Mutational analysis of a nanobody designed against UPF0127 protein PYRAB11210

A loop tryptophan was the most distinctive residue of the phenylalanine-rich site on the target, UPF0127 protein PYRAB11210 from Pyrococcus abyssi. All structures and outcomes described here were computed, and none was measured.

Target sequence: MGVIINESKSVKWEGKVEIADNFIKRAFGFMLRNPGHALIFILPFETRFNATIHGFFMLKSIDVIFLDSEKTVVDVTTLRPWRIYVPKKAAKYVIEGPVGLRKVLKVEVGDKVEWIT

Starting nanobody (VHH): QVQLVESGGGLVQPGGSLRLSCAASGFTGFFSTALVIGWFRQAPGQGLEAVAAILVVRDLLYYADSVKGRFTISRDNSKNTLYLQMNSLRAEDTAVYYCAAVGFRSKAPVGVRLYWGQGTLVTVSS

The two are predicted to dock like this:
């Protein structure tokens, strides 16, 4: 169990929070899985091109929040199955979760986000 | 370093055919060990959309509804190359086509990344 917190707006999302801590988890994401929890990717550097996300074989849409190295929101999207999305700005962290996550967290570009696993 | 390079694009009339190729360099086993391989396209002013893909371990194929029956994805592991055969082309198929893969940089099962190329332009003009 864990929590994702939008510190800028004092709101939170409660649920299972998983860190994608190996290459296979990062590659597969929510492929062939229901997105019932949050999955957080930590990239080695702030990057735009390598922060690109894919919807290969995804079962359902997901909400995606892109954060820079200071955990400030730089982009937010909803990724549909079979789409690729290149974030508008470089990201260090990527949060993927069920559709509704971005609404609960009220995320906007510029907000500060933290999490507890 | 693994690089994906697309080729075979060009100008074609409606109803025509093209075969796109995507050569992988830097690791000769790239497409044989990839997890997912496929083609995406981007029409002017549009986002990237998947055209065709293979989930390699399951040999599970995907085609967008707009291309089913017209396009065929295939690969030749001996040439480390992915193909897209495009038949019965329509004006709405005009786009830059990108080869993309989730795969490894070497035979070692580390370094899984999303790789994609610089694209090849297909123009279908009536």

Residues were numbered sequentially along each chain, without an antibody numbering scheme, and belong to the binder unless assigned to the target. Each step mutated the running best, initially the starting design, and was compared with it.

Step 1. Leu114Ile in CDR3 was predicted to be advantageous and became the running best. The starting design could not be placed reliably on the target, whereas the mutant adopted a defined pose with Ile114 against target Ile84. The two side chains are isomers, so the gain probably reflected shape.

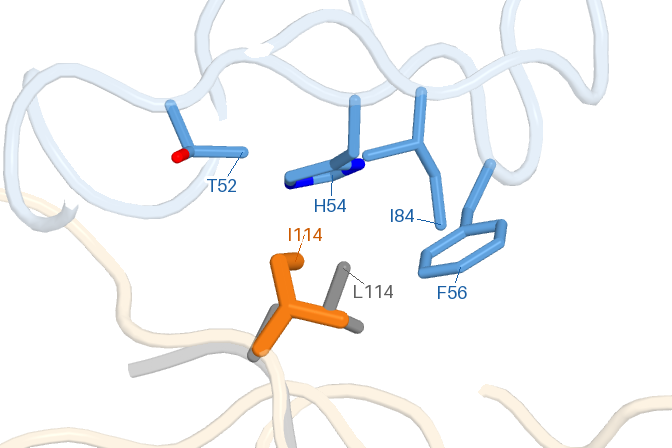
Leu114Ile near target His54, Phe56 and Ile84, with the old binder overlaid on the new pose (old side chain gray, new orange, target blue). Dashes in these pictures mark polar contacts in a single prediction; the discussion ignores those that don't recur across predictions.

Step 2. Leu35Thr/Ile54Tyr was expected to hurt and was discarded. Leu35 in CDR1 had rested on Ala27 and Phe28 of a target helix, while Ile54 in CDR2 had only grazed target Phe57. The mutant had no reliable pose. A short, polar threonine may have covered the helix poorly, although neither mutation was isolated.

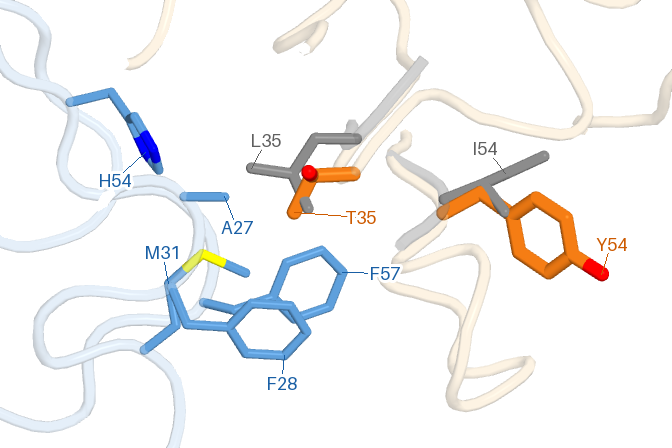
Leu35Thr/Ile54Tyr with target Ala27, Phe28 and Phe57.

Step 3. Leu35Tyr/Val36Phe/Leu55Tyr was predicted to be severely damaging and was dropped. Leu35 had contacted target Ala27 and Phe28, Val36 target Phe56 and Phe57, and Leu55 target Phe57. With aromatic rings at these CDR1 and CDR2 positions, no convincing complex formed, possibly because the packed surface could not accommodate the bulk.

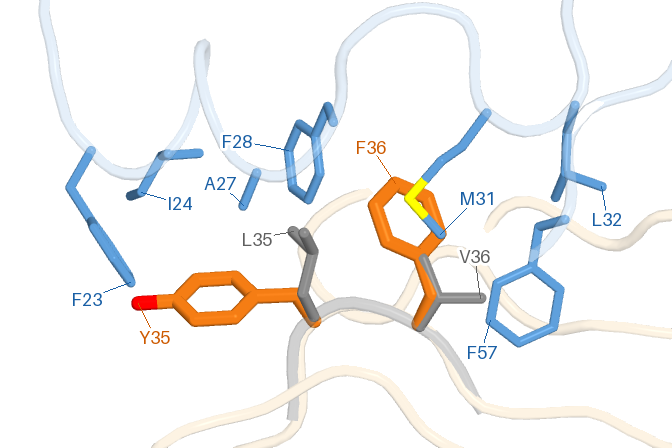
Leu35Tyr and Val36Phe near target Ala27, Phe28 and Phe57, with the old binder overlaid on the new pose.

Step 4. Phe104Pro/Val112Lys in CDR3 was disfavored by the calculation and was not kept. Pro104 gave up the contacts with target Phe23 and Ala27, and residue 112 moved from target His54 to target Phe41 and Leu43. In the shifted pose, Val110 and Gly111 gained contacts, but Leu60 left target Leu32. Both the lost packing and a charge among nonpolar groups could have contributed.

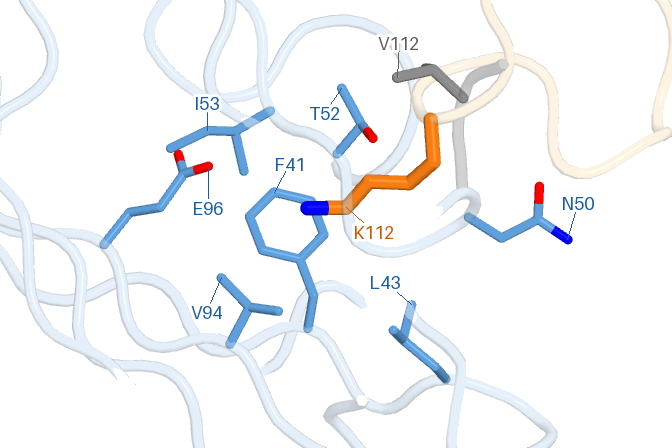
Val112Lys with target Phe41, Leu43 and neighboring residues.

Step 5. Ile54Tyr/Pro109Gln/Val112Ser was predicted to be tolerated, leaving the running best unchanged. Tyr54, like isoleucine, only brushed target Phe57. The pose shifted, and Lys107, Ala108 and Gln109 formed backbone hydrogen bonds with target Arg26 or Ala27. However, Leu35, Phe104 and Ile114 lost target Phe28, Ala27 and Ile84, respectively, suggesting that polar gains were offset by lost packing.

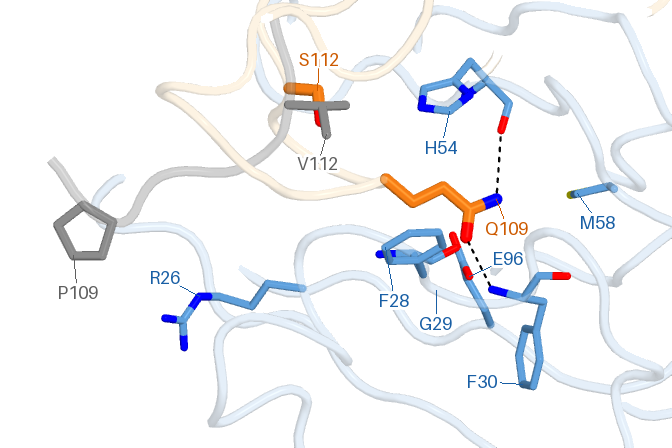
Pro109Gln and Val112Ser near target Arg26, Phe30 and His54, with the old binder overlaid on the new pose.

Step 6. Phe104Leu was computed to be neutral and was not adopted. Leucine kept target Phe23 but lost target Ala27, while Pro109 and Arg113 settled against target Pro44 and Phe49, respectively. An aromatic ring therefore seemed dispensable at position 104.

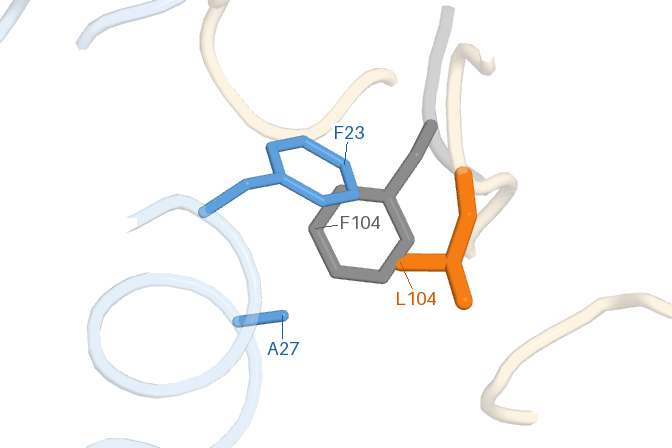
Phe104Leu beside target Phe23 and Ala27.

Step 7. Val102Leu/Gly103Ala/Val110Gly/Val112Pro was predicted to stabilize the complex, and all four CDR3 mutations were carried forward. Leu102 retained target His54 and Phe56, and residue 112 switched from target His54 to target Ala27. Ala103 made no consistent contact, and Gly110 sat more loosely on target Pro44 than valine had. Framework Phe40 gained target Ile84 and Ile114 gained target Phe56, although Leu35 lost target Phe28. A reshaped loop may have improved the overall fit.

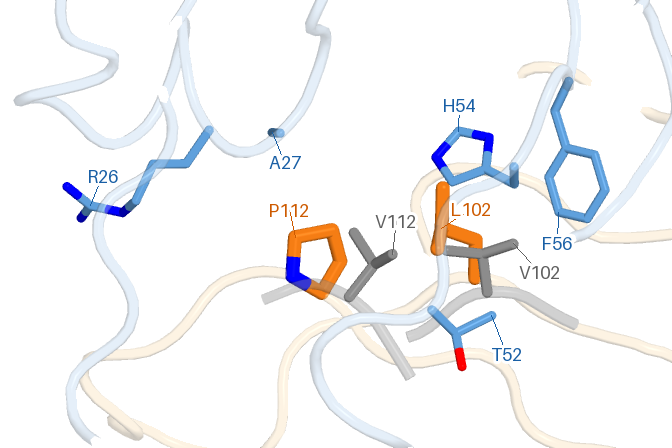
Val102Leu and Val112Pro with target Ala27, His54 and Phe56.

Step 8. Leu35Pro was expected to hurt greatly and was rejected. Leucine had lain against target Ala27, and this mutation alone abolished the defined pose. Proline restricts the backbone and lacks an amide hydrogen, so it may have distorted CDR1 as well as removing a hydrophobic contact.

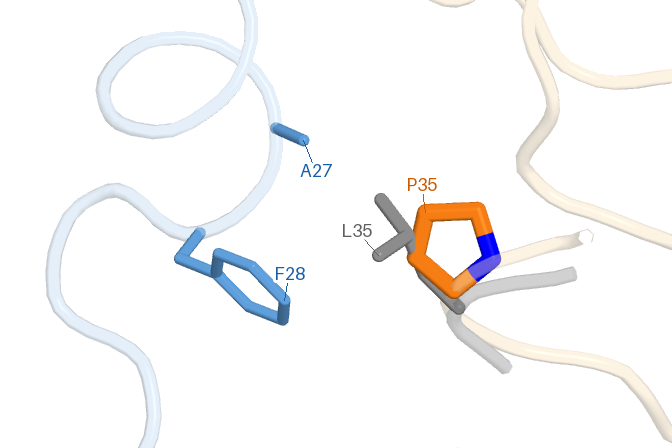
Leu35Pro beside target Ala27 and Phe28.

Step 9. Arg58Ile/Phe104Arg/Gly111Leu was favored by the calculation and became the running best. Where glycine had made no lasting contact, Leu111 reached target Phe41, Leu43 and Ala51. Arg104 kept target Phe23 but not Ala27, and Ile58 in CDR2 largely withdrew from target Leu32. Leu55 gained target Met31 and Leu32, and Leu35 gained target Phe23. The added nonpolar burial plausibly outweighed the contacts lost by framework Phe40 and Leu48.

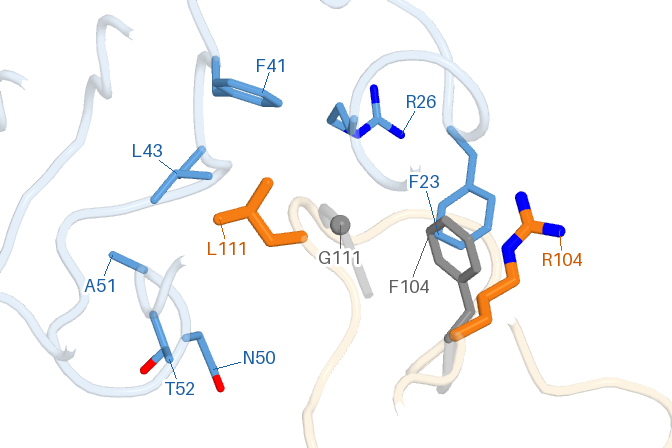
Phe104Arg and Gly111Leu with target Phe23, Phe41, Leu43 and Ala51.

Step 10. Leu60Met in CDR2 was predicted to destabilize the complex and was discarded. Leucine had bridged target Leu32 and Phe57, whereas methionine held only the latter. The framework contacts returned, but Leu55 lost target Leu32, Ile114 lost target Phe56, and Arg105 lost its hydrogen bond to target Asn50. Branched leucine apparently fitted better than flexible methionine.

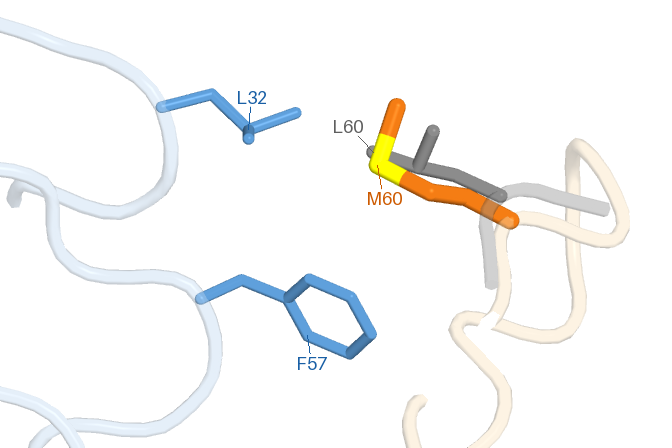
Leu60Met with target Leu32 and Phe57.

Step 11. Leu102Glu/Pro112Trp/Ile114Trp was strongly disfavored by the calculation and was dropped. Leu102 had covered target His54 and Phe56, Pro112 target Ala27, and Ile114 target Phe56 and Ile84. The mutant could not be placed with confidence. A buried carboxylate, crowding by the tryptophans, or both may have been responsible.

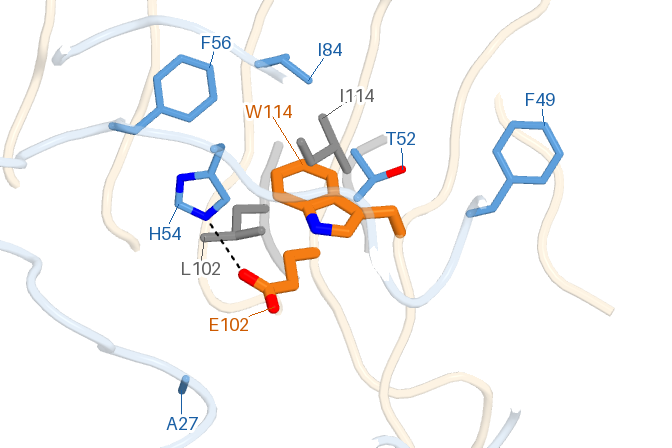
Leu102Glu and Ile114Trp near target His54, Phe56 and Ile84.

Step 12. Ala53Tyr/Tyr62Trp/Leu102Gln was predicted to be highly damaging and was not kept. Ala53 and Tyr62 in CDR2 had both met target Phe57 and Trp82, and Leu102 had met target His54 and Phe56. No dependable pose remained. The larger rings may have overfilled their shared space, while glutamine brought polarity to a nonpolar contact.

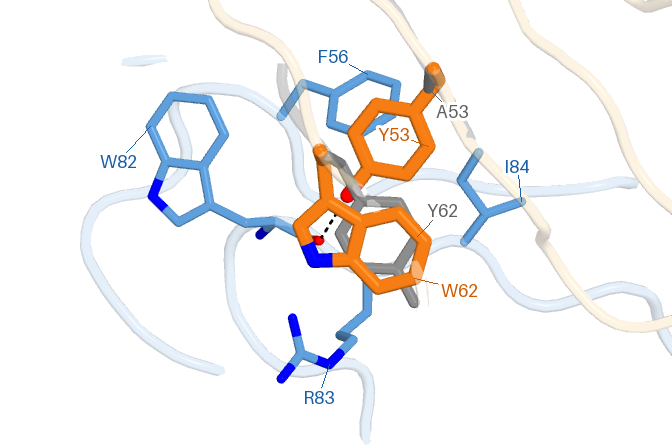
Ala53Tyr and Tyr62Trp near target Phe56 and Trp82, with the old binder overlaid on the new pose.

Step 13. Leu61Val was predicted to be tolerated but did not replace the running best. Leucine had only skimmed target Phe57, and valine made no persistent contact, as expected of a peripheral CDR2 position. Elsewhere, Phe40 regained target Ile84, while Leu55 lost target Leu32 and Ile114 lost target Phe56.

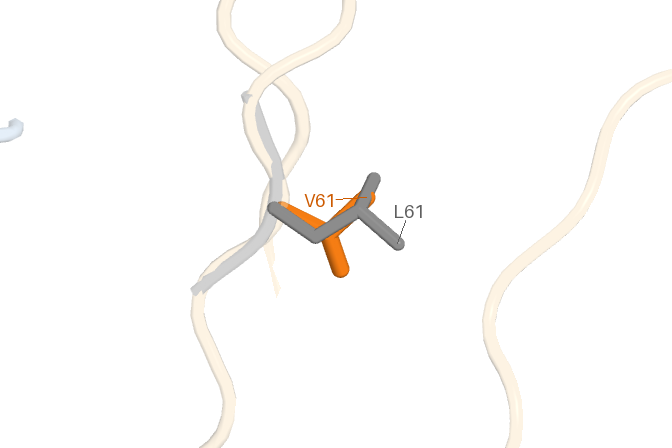
Leu61Val, with no target residue near enough to be drawn.

Step 14. Val57Ile/Arg105Asp was expected to help and was carried forward. Ile57 in CDR2 lost valine's contact with target Phe28. Asp105 in CDR3 kept the hydrogen bond to target Asn50, whose amide can both donate and accept, but lost arginine's packing there. Leu111 moved from target Phe41, Leu43 and Ala51 to target Pro44, Leu102 added target Ala27, and Phe40 recovered target Ile84. These mixed changes did not clearly explain the gain.

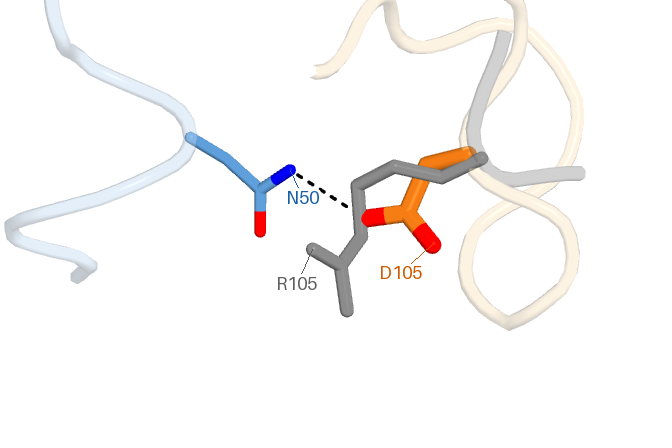
Arg105Asp beside target Asn50.

Step 15. Gly110Asp/Leu111Gly was predicted to be damaging and was rejected. Residue 110 kept its backbone hydrogen bond to target Arg26. Leu111 had nestled against target Arg26, Pro44 and Asn50, whereas glycine scarcely reached target Phe23. The bond from Asp105 to target Asn50 also disappeared, as did some packing by Leu55 and Leu102. Removing the leucine may have loosened the loop, although a cost from aspartate could not be excluded.

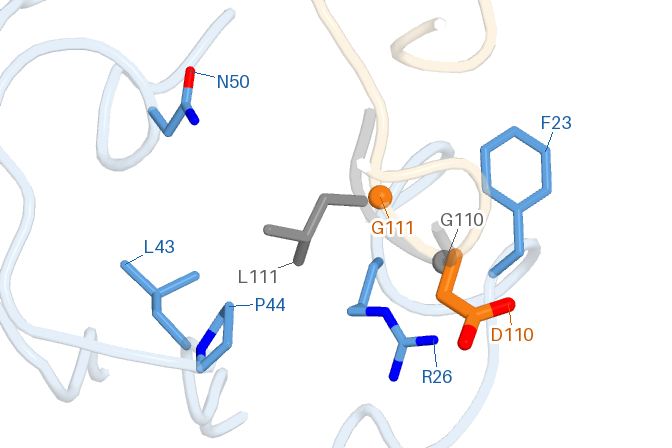
Gly110Asp/Leu111Gly with target Phe23, Arg26, Pro44 and Asn50.

Step 16. Ile57Val/Ala108Tyr/Arg113Tyr was predicted to be advantageous and became the running best. None of the replaced residues had touched the target consistently, nor did the restored Val57. In CDR3, Tyr108 lay against target Phe45, Tyr113 lightly touched target Phe49 and Asn50, and Gly110 added a backbone-to-backbone hydrogen bond with target Phe23. The new aromatic pairing was a plausible, though not isolated, source of the gain.

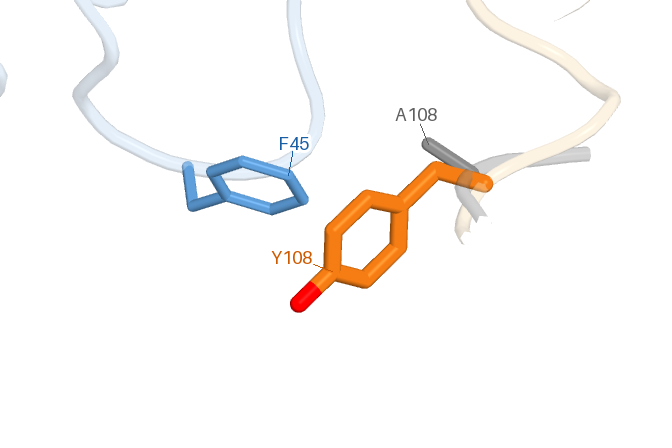
Ala108Tyr beside target Phe45.

Step 17. Ile54Tyr/Leu61Arg/Tyr62Leu was predicted to destabilize the complex markedly and was discarded. Tyr54 still only grazed target Phe57, Arg61 lost a similarly faint contact, and Leu62 remained on target Phe57 and Trp82. Tyr113 closed on target Phe49, but Leu60 lost target Leu32, Ile114 lost target Phe56, and Gly110 lost its bond to target Phe23. Leucine may have substituted poorly for an aromatic ring, but the local contacts did not account for so large a penalty.

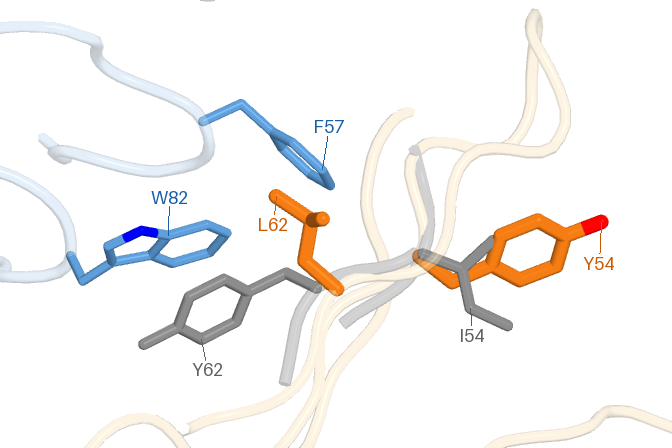
Ile54Tyr and Tyr62Leu with target Phe57 and Trp82.

The design from step 16 was the best overall, and the calculation favored it by a wide margin over the start. It had a confidently modelled interface and carried Arg58Ile in CDR2 together with Val102Leu/Gly103Ala/Phe104Arg/Arg105Asp/Ala108Tyr/Val110Gly/Gly111Leu/Val112Pro/Arg113Tyr/Leu114Ile in CDR3.

Final sequence: QVQLVESGGGLVQPGGSLRLSCAASGFTGFFSTALVIGWFRQAPGQGLEAVAAILVVIDLLYYADSVKGRFTISRDNSKNTLYLQMNSLRAEDTAVYYCAALARDSKYPGLPYIYWGQGTLVTVSS

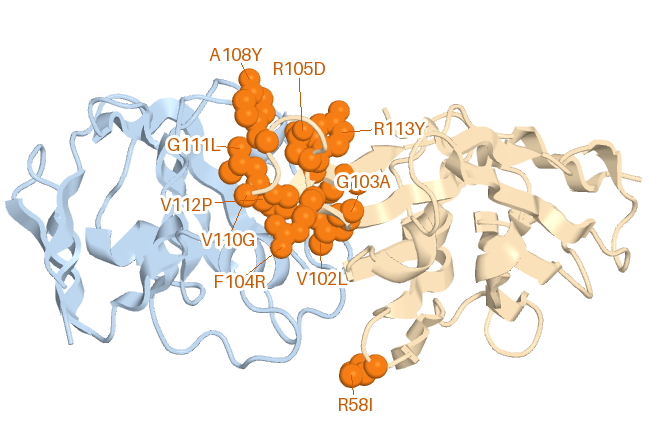
The final complex, with the target pale blue, the binder pale orange and side chains differing from the start shown as orange spheres.

The predictions favored a largely hydrophobic binding surface centered on target Phe56, Phe57, Trp82 and Ile84. Aliphatic Val36, Leu55, Leu60, Leu102 and Ile114 surrounded the two phenylalanines, small Ala53 and aromatic Tyr62 shared target Phe57 and Trp82, and framework Phe40 and Trp116 covered target Ile84. Leu35 lay on target Ala27 and Phe28. Single mutations supported isoleucine over leucine at 114, leucine over methionine at 60, and leucine over proline at 35.

In the rest of CDR3, the calculation favored Pro112 against the target helix bearing Phe23 and Arg26, backbone hydrogen bonds from Gly110 to that helix, hydrophobic Leu111 and aromatic Tyr108 around target Pro44 and Phe45, and a hydrogen-bonding partner at 105 for target Asn50. These preferences came from combined mutations and were less certain individually. With the same caveat, the predictions argued against larger aromatics at the packed positions 35, 36, 53, 55, 112 and 114, polar or charged residues at 35 and 102, lysine at 112, glycine at 111, and replacement of Tyr62.